Mutating a minibinder against a Micrococcaceae helix-turn-helix protein

The surface that the binder covers spans several helices and loops of its target, a helix-turn-helix domain-containing protein from Micrococcaceae. It presents positively charged arginine and lysine side chains around a tyrosine and a tryptophan.

Target sequence: MLGVNALRTSILRYLALHPEGATSGAIGRDLDVDYRTVWRYLKEIETQGGVTSEQAEGKGQSDRWRVYKLNVDAREEAIQTYLKFLRGS

Starting minibinder, 94 residues: SNEEDLKIAKAFLKELKELKKKMQSSDSLEEKKFYKKQFTAAEYAYMDFMDFLSEEGKYISNKELQEIADKIDKVMDEGDEVFDEIEEEEEAEQ

Folding the sequences together gives this model.
Amino acid sequence: MLGVNALRTSILRYLALHPEGATSGAIGRDLDVDYRTVWRYLKEIETQGGVTSEQAEGKGQSDRWRVYKLNVDAREEAIQTYLKFLRGS
Amino acid sequence: SNEEDLKIAKAFLKELKELKKKMQSSDSLEEKKFYKKQFTAAEYAYMDFMDFLSEEGKYISNKELQEIADKIDKVMDEGDEVFDEIEEEEEAEQ
Repeated sequence: MLGVNALRTSILRYLALHPEGATSGAIGRDLDVDYRTVWRYLKEIETQGGVTSEQAEGKGQSDRWRVYKLNVDAREEAIQTYLKFLRGS
Repeated sequence: SNEEDLKIAKAFLKELKELKKKMQSSDSLEEKKFYKKQFTAAEYAYMDFMDFLSEEGKYISNKELQEIADKIDKVMDEGDEVFDEIEEEEEAEQ
């Protein structure tokens, strides 16, 4: 079983490779982990601004059907902040 | 057919309810974890079924199916609570 930091990294890497987005169910199935664990991390990351989500069309109103995507703006900002740090700004 | 889709949805509802009860009524942590895995597998199968219905437009067009799907969502939410209880039991047994 993947560790906490390793699973969180795997989830983010998965979403980077799937720009169309994914549900916690799709991610859990493909990573061979319990989707509830994936879902818990996705909600935490969303609260932190690292991903965004929207309700899937044609599947009902439960939050378990939400489709998650990387927050491109937050990722770009983090990269620019890191580059500024390297340059001593 | 719509009649077949409803039968399948009702079968998922029944199976998930039964697996939830087995998780709750099991005598040992290992047995609970066994049924937890079966419950999750049934959930994945249901998600595949729902993907099919969504792609065919059958979910939006069938109120009875929506009602059964709402009941299934509720059972899955109740399963989340049982999963939390199992995790607490695991921590207590360290």

The binder's helix 2 lies against target G25, R29, Y35, K59 and W65, while its helix 3 faces target R36, S62 and R64. All structures and outcomes here are computed, with nothing measured in a lab. Each mutant is made from the running best, initially the starting design, and compared with it.

1. Q: What does D80H do to predicted affinity? A: It falls sharply. In helix 3, binder D80 forms salt bridges with target R36 and R64. With a mostly neutral histidine there, the binder cannot be placed reliably, which suggests that these arginines need a negative partner. D80 stays.

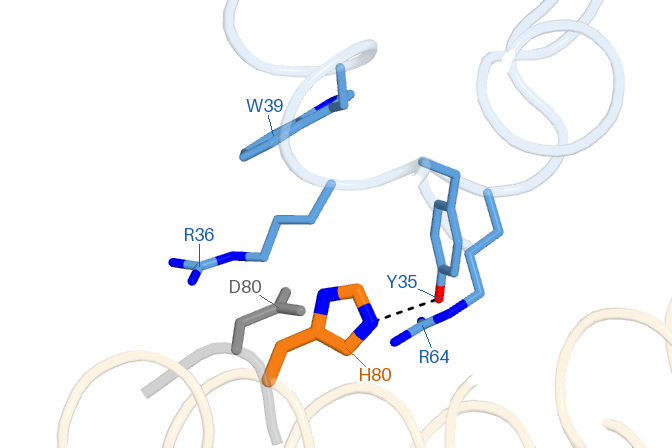
D80H, with the old side chain gray, the new one orange, and target Y35, R36, W39 and R64 blue. Throughout, dashed lines are the polar contacts of just the one model drawn; a bond that most other predictions lack is treated as absent in the text.

2. Q: Does D77W give the target a stronger predicted partner? A: No, a much weaker one. Binder D77, in helix 3, pairs with target R64, and the mutant has no dependable docked structure. Lost charge, added bulk or both may be responsible. The mutation is dropped.

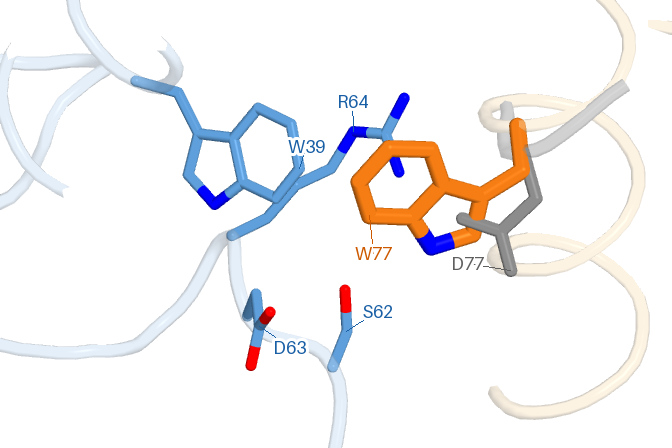
D77W beside target W39, S62, D63 and R64.

3. Q: Is the binder improved by Y59Q/M76Y/G79Y? A: It appears not; predicted binding is far worse. Binder Y59, in a loop, rests on target G58, K59 and G60. In helix 3, M76 lies against target R64 and hydrogen-bonds through its backbone to target R36, which G79 only grazes. Two new tyrosines might crowd this face, but the mutant's placement is uncertain and no single mutation can be blamed. None is kept.

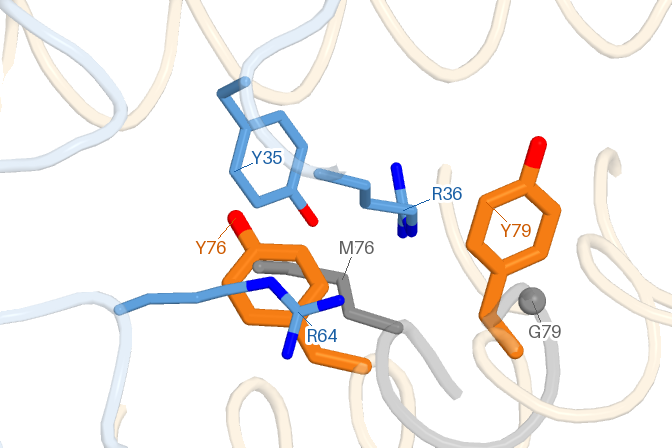
M76Y/G79Y with target Y35, R36 and R64.

4. Q: Is E43Y/Y46F/D51E predicted to bind more strongly or more weakly than the running best? A: More weakly. Along helix 2, binder E43 hydrogen-bonds to target Y35 and pairs with target R36, Y46 touches target W65, and D51 pairs with target K59. Removing the charge at 43 is the most drastic change chemically, but it is not tested alone, and the new contacts cannot be trusted. The set is dropped.

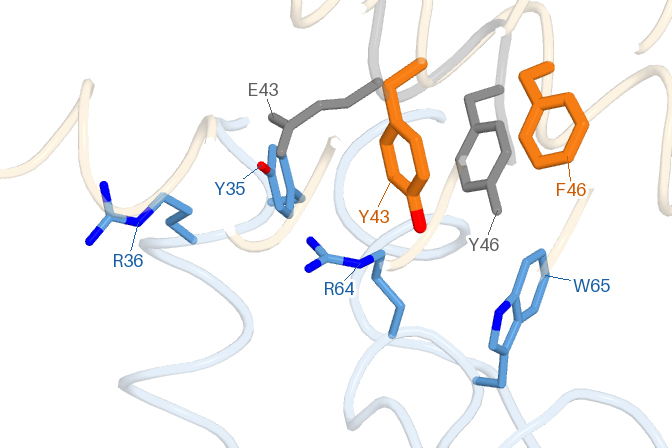
E43Y/Y46F with target Y35, R36, R64 and W65.

5. Q: If F39H/M76F/D80P were the only difference from the running best, would predicted binding stay the same? A: No, it would decrease. Binder F39, in helix 2, just brushes target R36, whereas M76 and D80 engage both target R36 and R64. No clear binding arrangement emerges for the mutant. Proline removes the charge at 80 and may distort helix 3, though its share of the loss is unknown. The starting design stands.

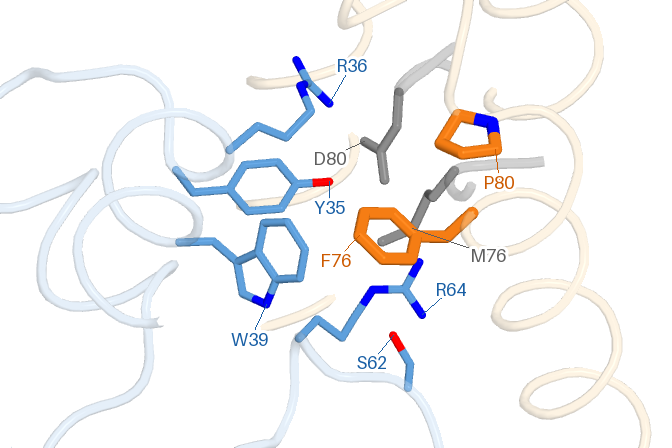
M76F/D80P near target Y35, R36, W39, S62 and R64.

6. Q: How does F83H affect predicted affinity? A: It increases. Both rings sit against target R36 from helix 3, and the only new contact brings binder E87 near the like-charged target D34, so the contacts do not explain the gain. A smaller, more polar ring may suit these charged surroundings. This mutant becomes the running best.

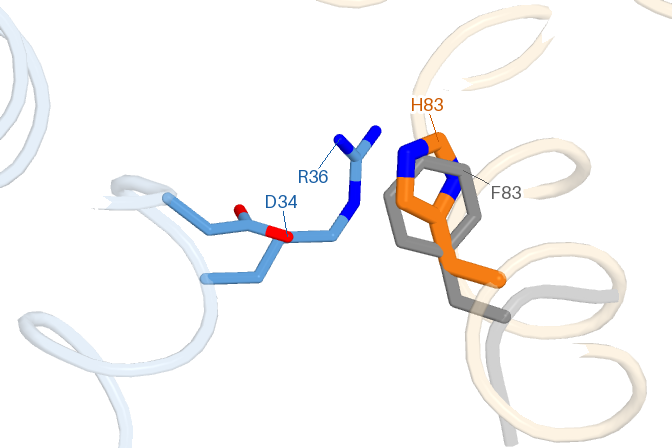
F83H beside target D34 and R36.

7. Q: Could you check whether F39W/M47V/Y59S makes a stronger predicted partner? A: It makes a far weaker one. Binder M47 reaches from helix 2 to target G25, Y35, R64 and W65, Y59 covers the target loop around K59, and F39 is peripheral. The mutant cannot be docked with confidence. Shorter side chains at 47 and 59 plausibly leave gaps, although the tryptophan could also contribute. All three are discarded.

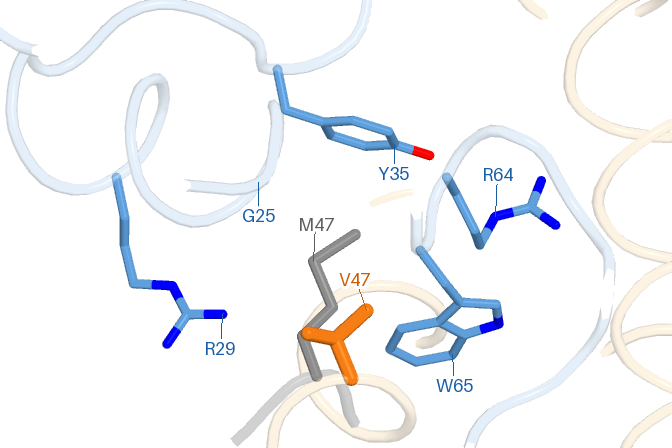
M47V among target G25, R29, Y35, R64 and W65.

8. Q: Does E87K improve the binder? A: It appears not; predicted binding is about the same. In helix 3, binder E87 forms a salt bridge with target R40 but lies near the negative target D34. Lysine gives up both and sits near the like-charged R40. Attraction and repulsion may roughly offset each other at this edge. E87 stays.

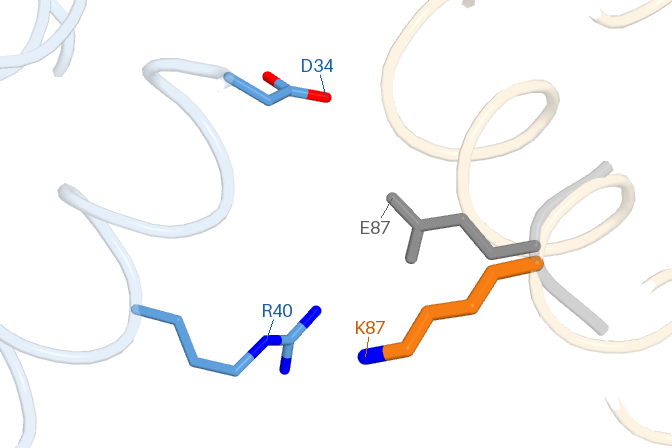
E87K with target D34 and R40.

9. Q: Is M47I a stronger or weaker binder in the prediction? A: Weaker. Methionine touches target G25, Y35, R64 and W65, while isoleucine retains only W65. Binder Y44 picks up target G28, apparently without making up the loss. A side chain that branches near the backbone seems to lack the reach needed here, and it is not kept.

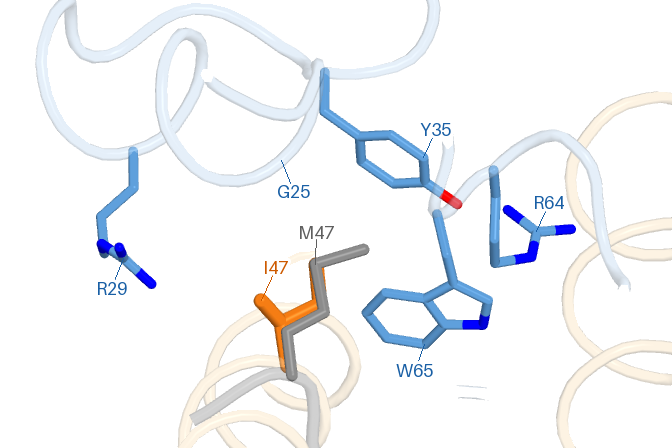
M47I among target G25, R29, Y35, R64 and W65.

10. Q: Would predicted binding remain the same with M47A/Y59F/G79R? A: No, it would fall steeply. Alanine removes most of the side chain that meets target Y35 and W65, binder Y59 loses its hydroxyl, and position 79 gains a positive charge near target R36. Lost packing and repulsion are both plausible, but there is no reliable complex to inspect. The running best is unchanged.

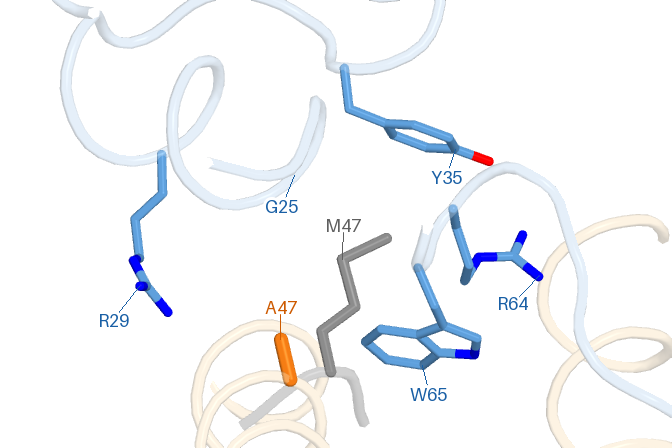
M47A among target G25, R29, Y35, R64 and W65.

11. Q: What is the effect of M47F on predicted affinity? A: It rises. Phenylalanine keeps methionine's partners, target G25, Y35, R64 and W65. Elsewhere, the backbone of binder M76 gains a hydrogen bond to target R64, and binder D73 eases away from target S62. A broad, rigid ring probably fills this aromatic patch more fully. M47F joins F83H in the running best.

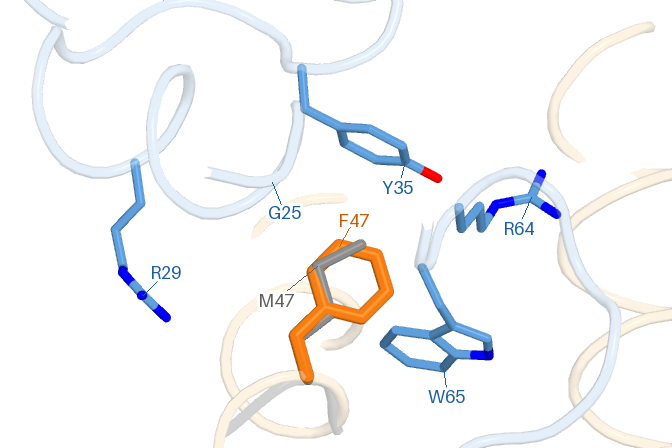
M47F among target G25, R29, Y35, R64 and W65.

12. Q: Does K7A/A45K/S54A offer the target a stronger predicted partner? A: Yes, a stronger one. Binder positions 7 (helix 1) and 45 (helix 2) make no lasting target contact before or after. At 54, in helix 2, alanine still touches target K59 but loses serine's hydrogen bonds to the backbone of target E57 and G58. These contacts leave the gain unexplained, and all three mutations are carried forward together.

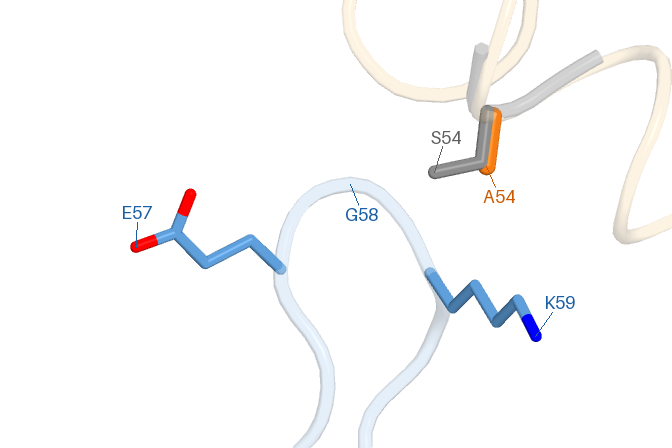
S54A beside target E57, G58 and K59.

13. Q: Is the binder improved by D73E/G79A/H83F? A: Apparently not; predicted binding holds level. In helix 3, binder D73 hardly reaches the target, but the longer E73 hydrogen-bonds to target S62 and pairs with target R64. Position 79 stays marginal, F83 touches target D34 as well as R36, and binder M76 loses its backbone hydrogen bond to target R36. Gains and losses may cancel. The set is not adopted.

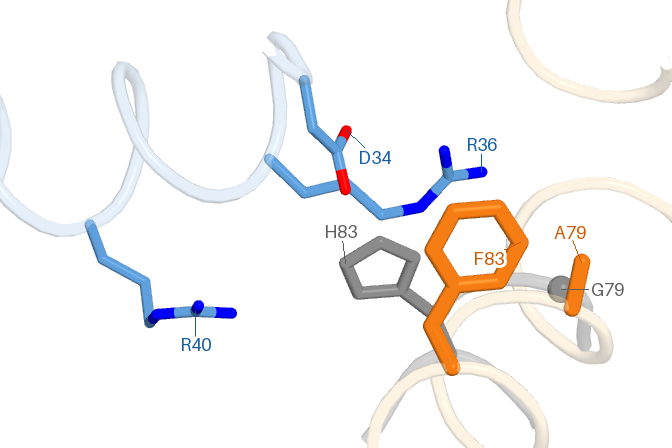
G79A/H83F with target D34, R36 and R40.

14. Q: Is M50V expected to be a stronger or weaker binder? A: Weaker. Both side chains meet target K59 and W65 from helix 2, but with valine, binder Y46 loses target W65 and binder Y59 loses target G60. The longer methionine may support its neighbours' packing, and it stays.

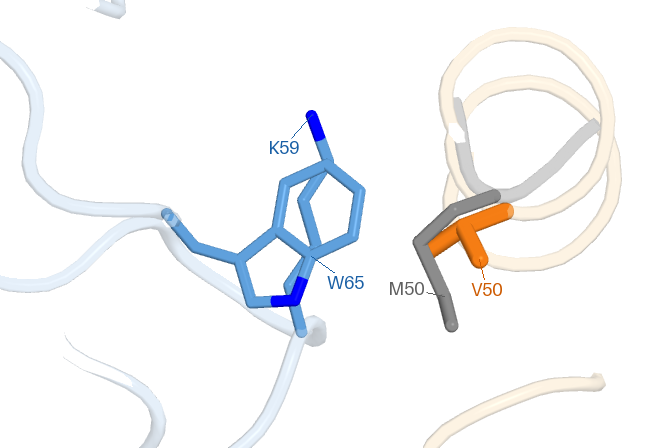
M50V beside target K59 and W65.

15. Q: With H83V as the only change, would predicted binding hold steady? A: No, it would decrease. Valine still touches target R36, but binder F47 loses target R64, and M76 loses its backbone hydrogen bonds to both arginines. New contacts from binder T40, Y59 and D73 to target R36, G58 and S62, respectively, seem not to compensate. Valine may shift how helix 3 sits. H83 stays.

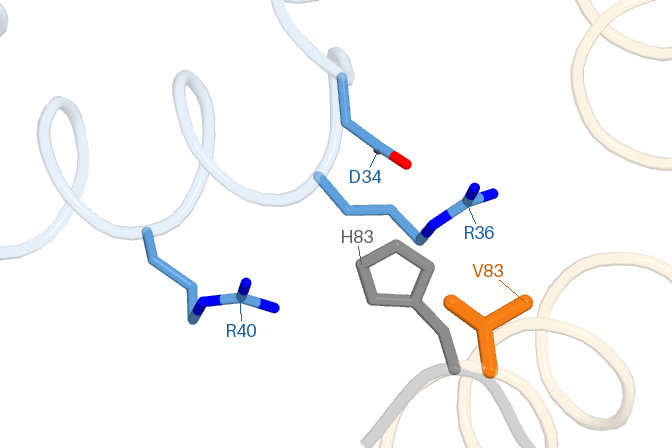
H83V with target D34, R36 and R40.

16. Q: How does E18K affect predicted affinity? A: There is no discernible effect. Binder position 18 lies in helix 1, where neither side chain makes a persistent target contact, which probably explains why reversing the charge matters so little. The mutation is not kept.

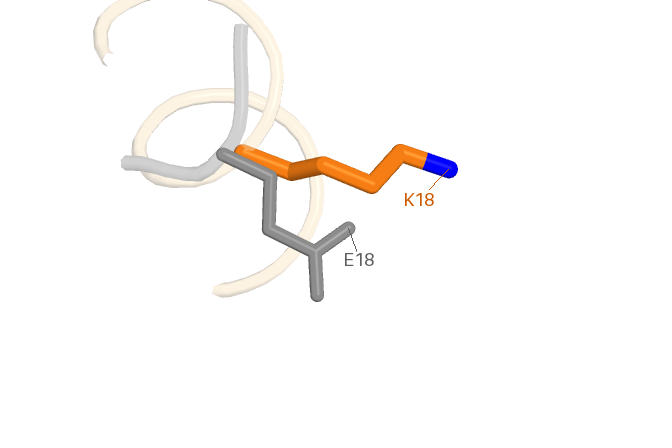
E18K, with no target residue near enough to draw.

17. Q: Would T40V/H83W/E87D give the target a stronger predicted partner? A: No, a weaker one. Binder position 40, in helix 2, still skims target D34, Y35 and R36, and D87 preserves the salt bridge to target R40. Tryptophan at 83 keeps target R36 and adds D34. Nothing in these contacts clearly accounts for the decline, and the set is dropped.

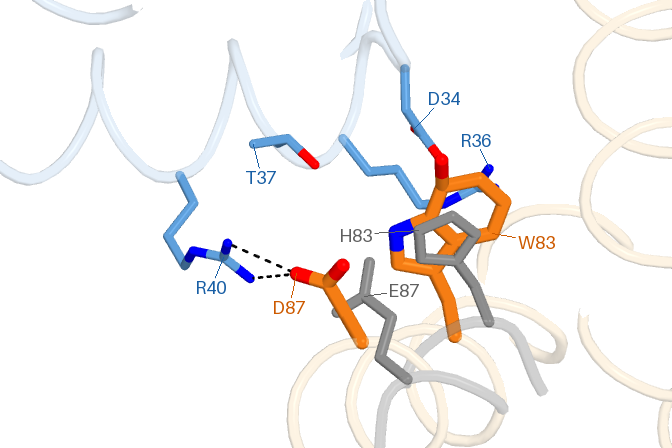
H83W/E87D with target D34, R36, T37 and R40.

18. Q: Does F47A/D48G/M50Q improve the binder? A: It appears not; predicted binding worsens greatly. In helix 2, A47 keeps only target W65, G48 gives up the salt bridge to target R29, and Q50 still meets target K59 and W65. Binder Y44 also loses target G28 and its hydrogen bonds to the backbone of target V33 and Y35. Although binder T40, Y59 and D73 gain contacts, the mutations together appear to loosen helix 2's hold. None is kept.

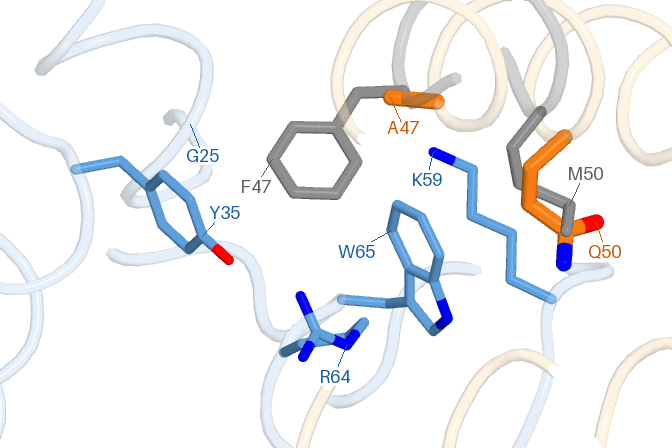
F47A/M50Q with target G25, Y35, K59, R64 and W65.

The best design overall is mutant 12, which carries K7A/A45K/M47F/S54A/F83H. It is predicted to bind far better than the starting design, and its interface is modelled with confidence.

Final sequence: SNEEDLAIAKAFLKELKELKKKMQSSDSLEEKKFYKKQFTAAEYKYFDFMDFLAEEGKYISNKELQEIADKIDKVMDEGDEVHDEIEEEEEAEQ

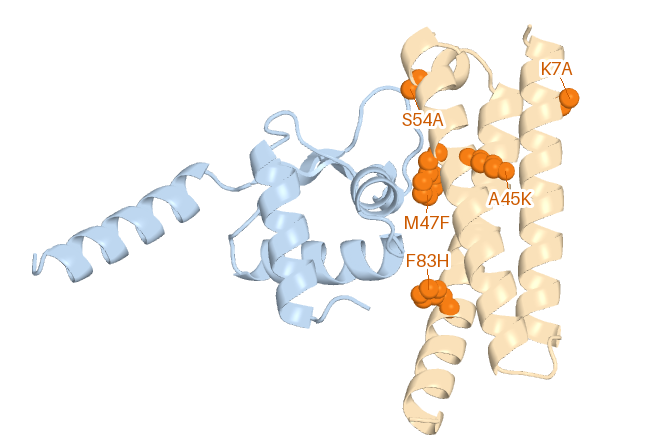
The final complex, with the target pale blue, the binder pale orange, and side chains that differ from the start as orange spheres.

What does this target want from a binder? The predictions favor a large hydrophobic side chain at binder position 47, against target G25, Y35, R64 and W65, with phenylalanine the best of those tried. Binder Y44, Y46, M50 and Y59 extend that packing, and M76 engages target R36 and R64. Histidine is favored at 83 over phenylalanine or valine.

Around this core, the favored design meets positive charges with acids: binder D77 with target R64, and binder D80 with target R36 and R64. Binder E43, D48, D51 and D84 also pair with target R36, R29, K59 and R40, respectively, though none is tested alone. Charge seems to matter little at binder positions 18 and 87. The predictions argue against giving up the acids at 77 and 80, and against short or beta-branched side chains at 47, 50 and 83.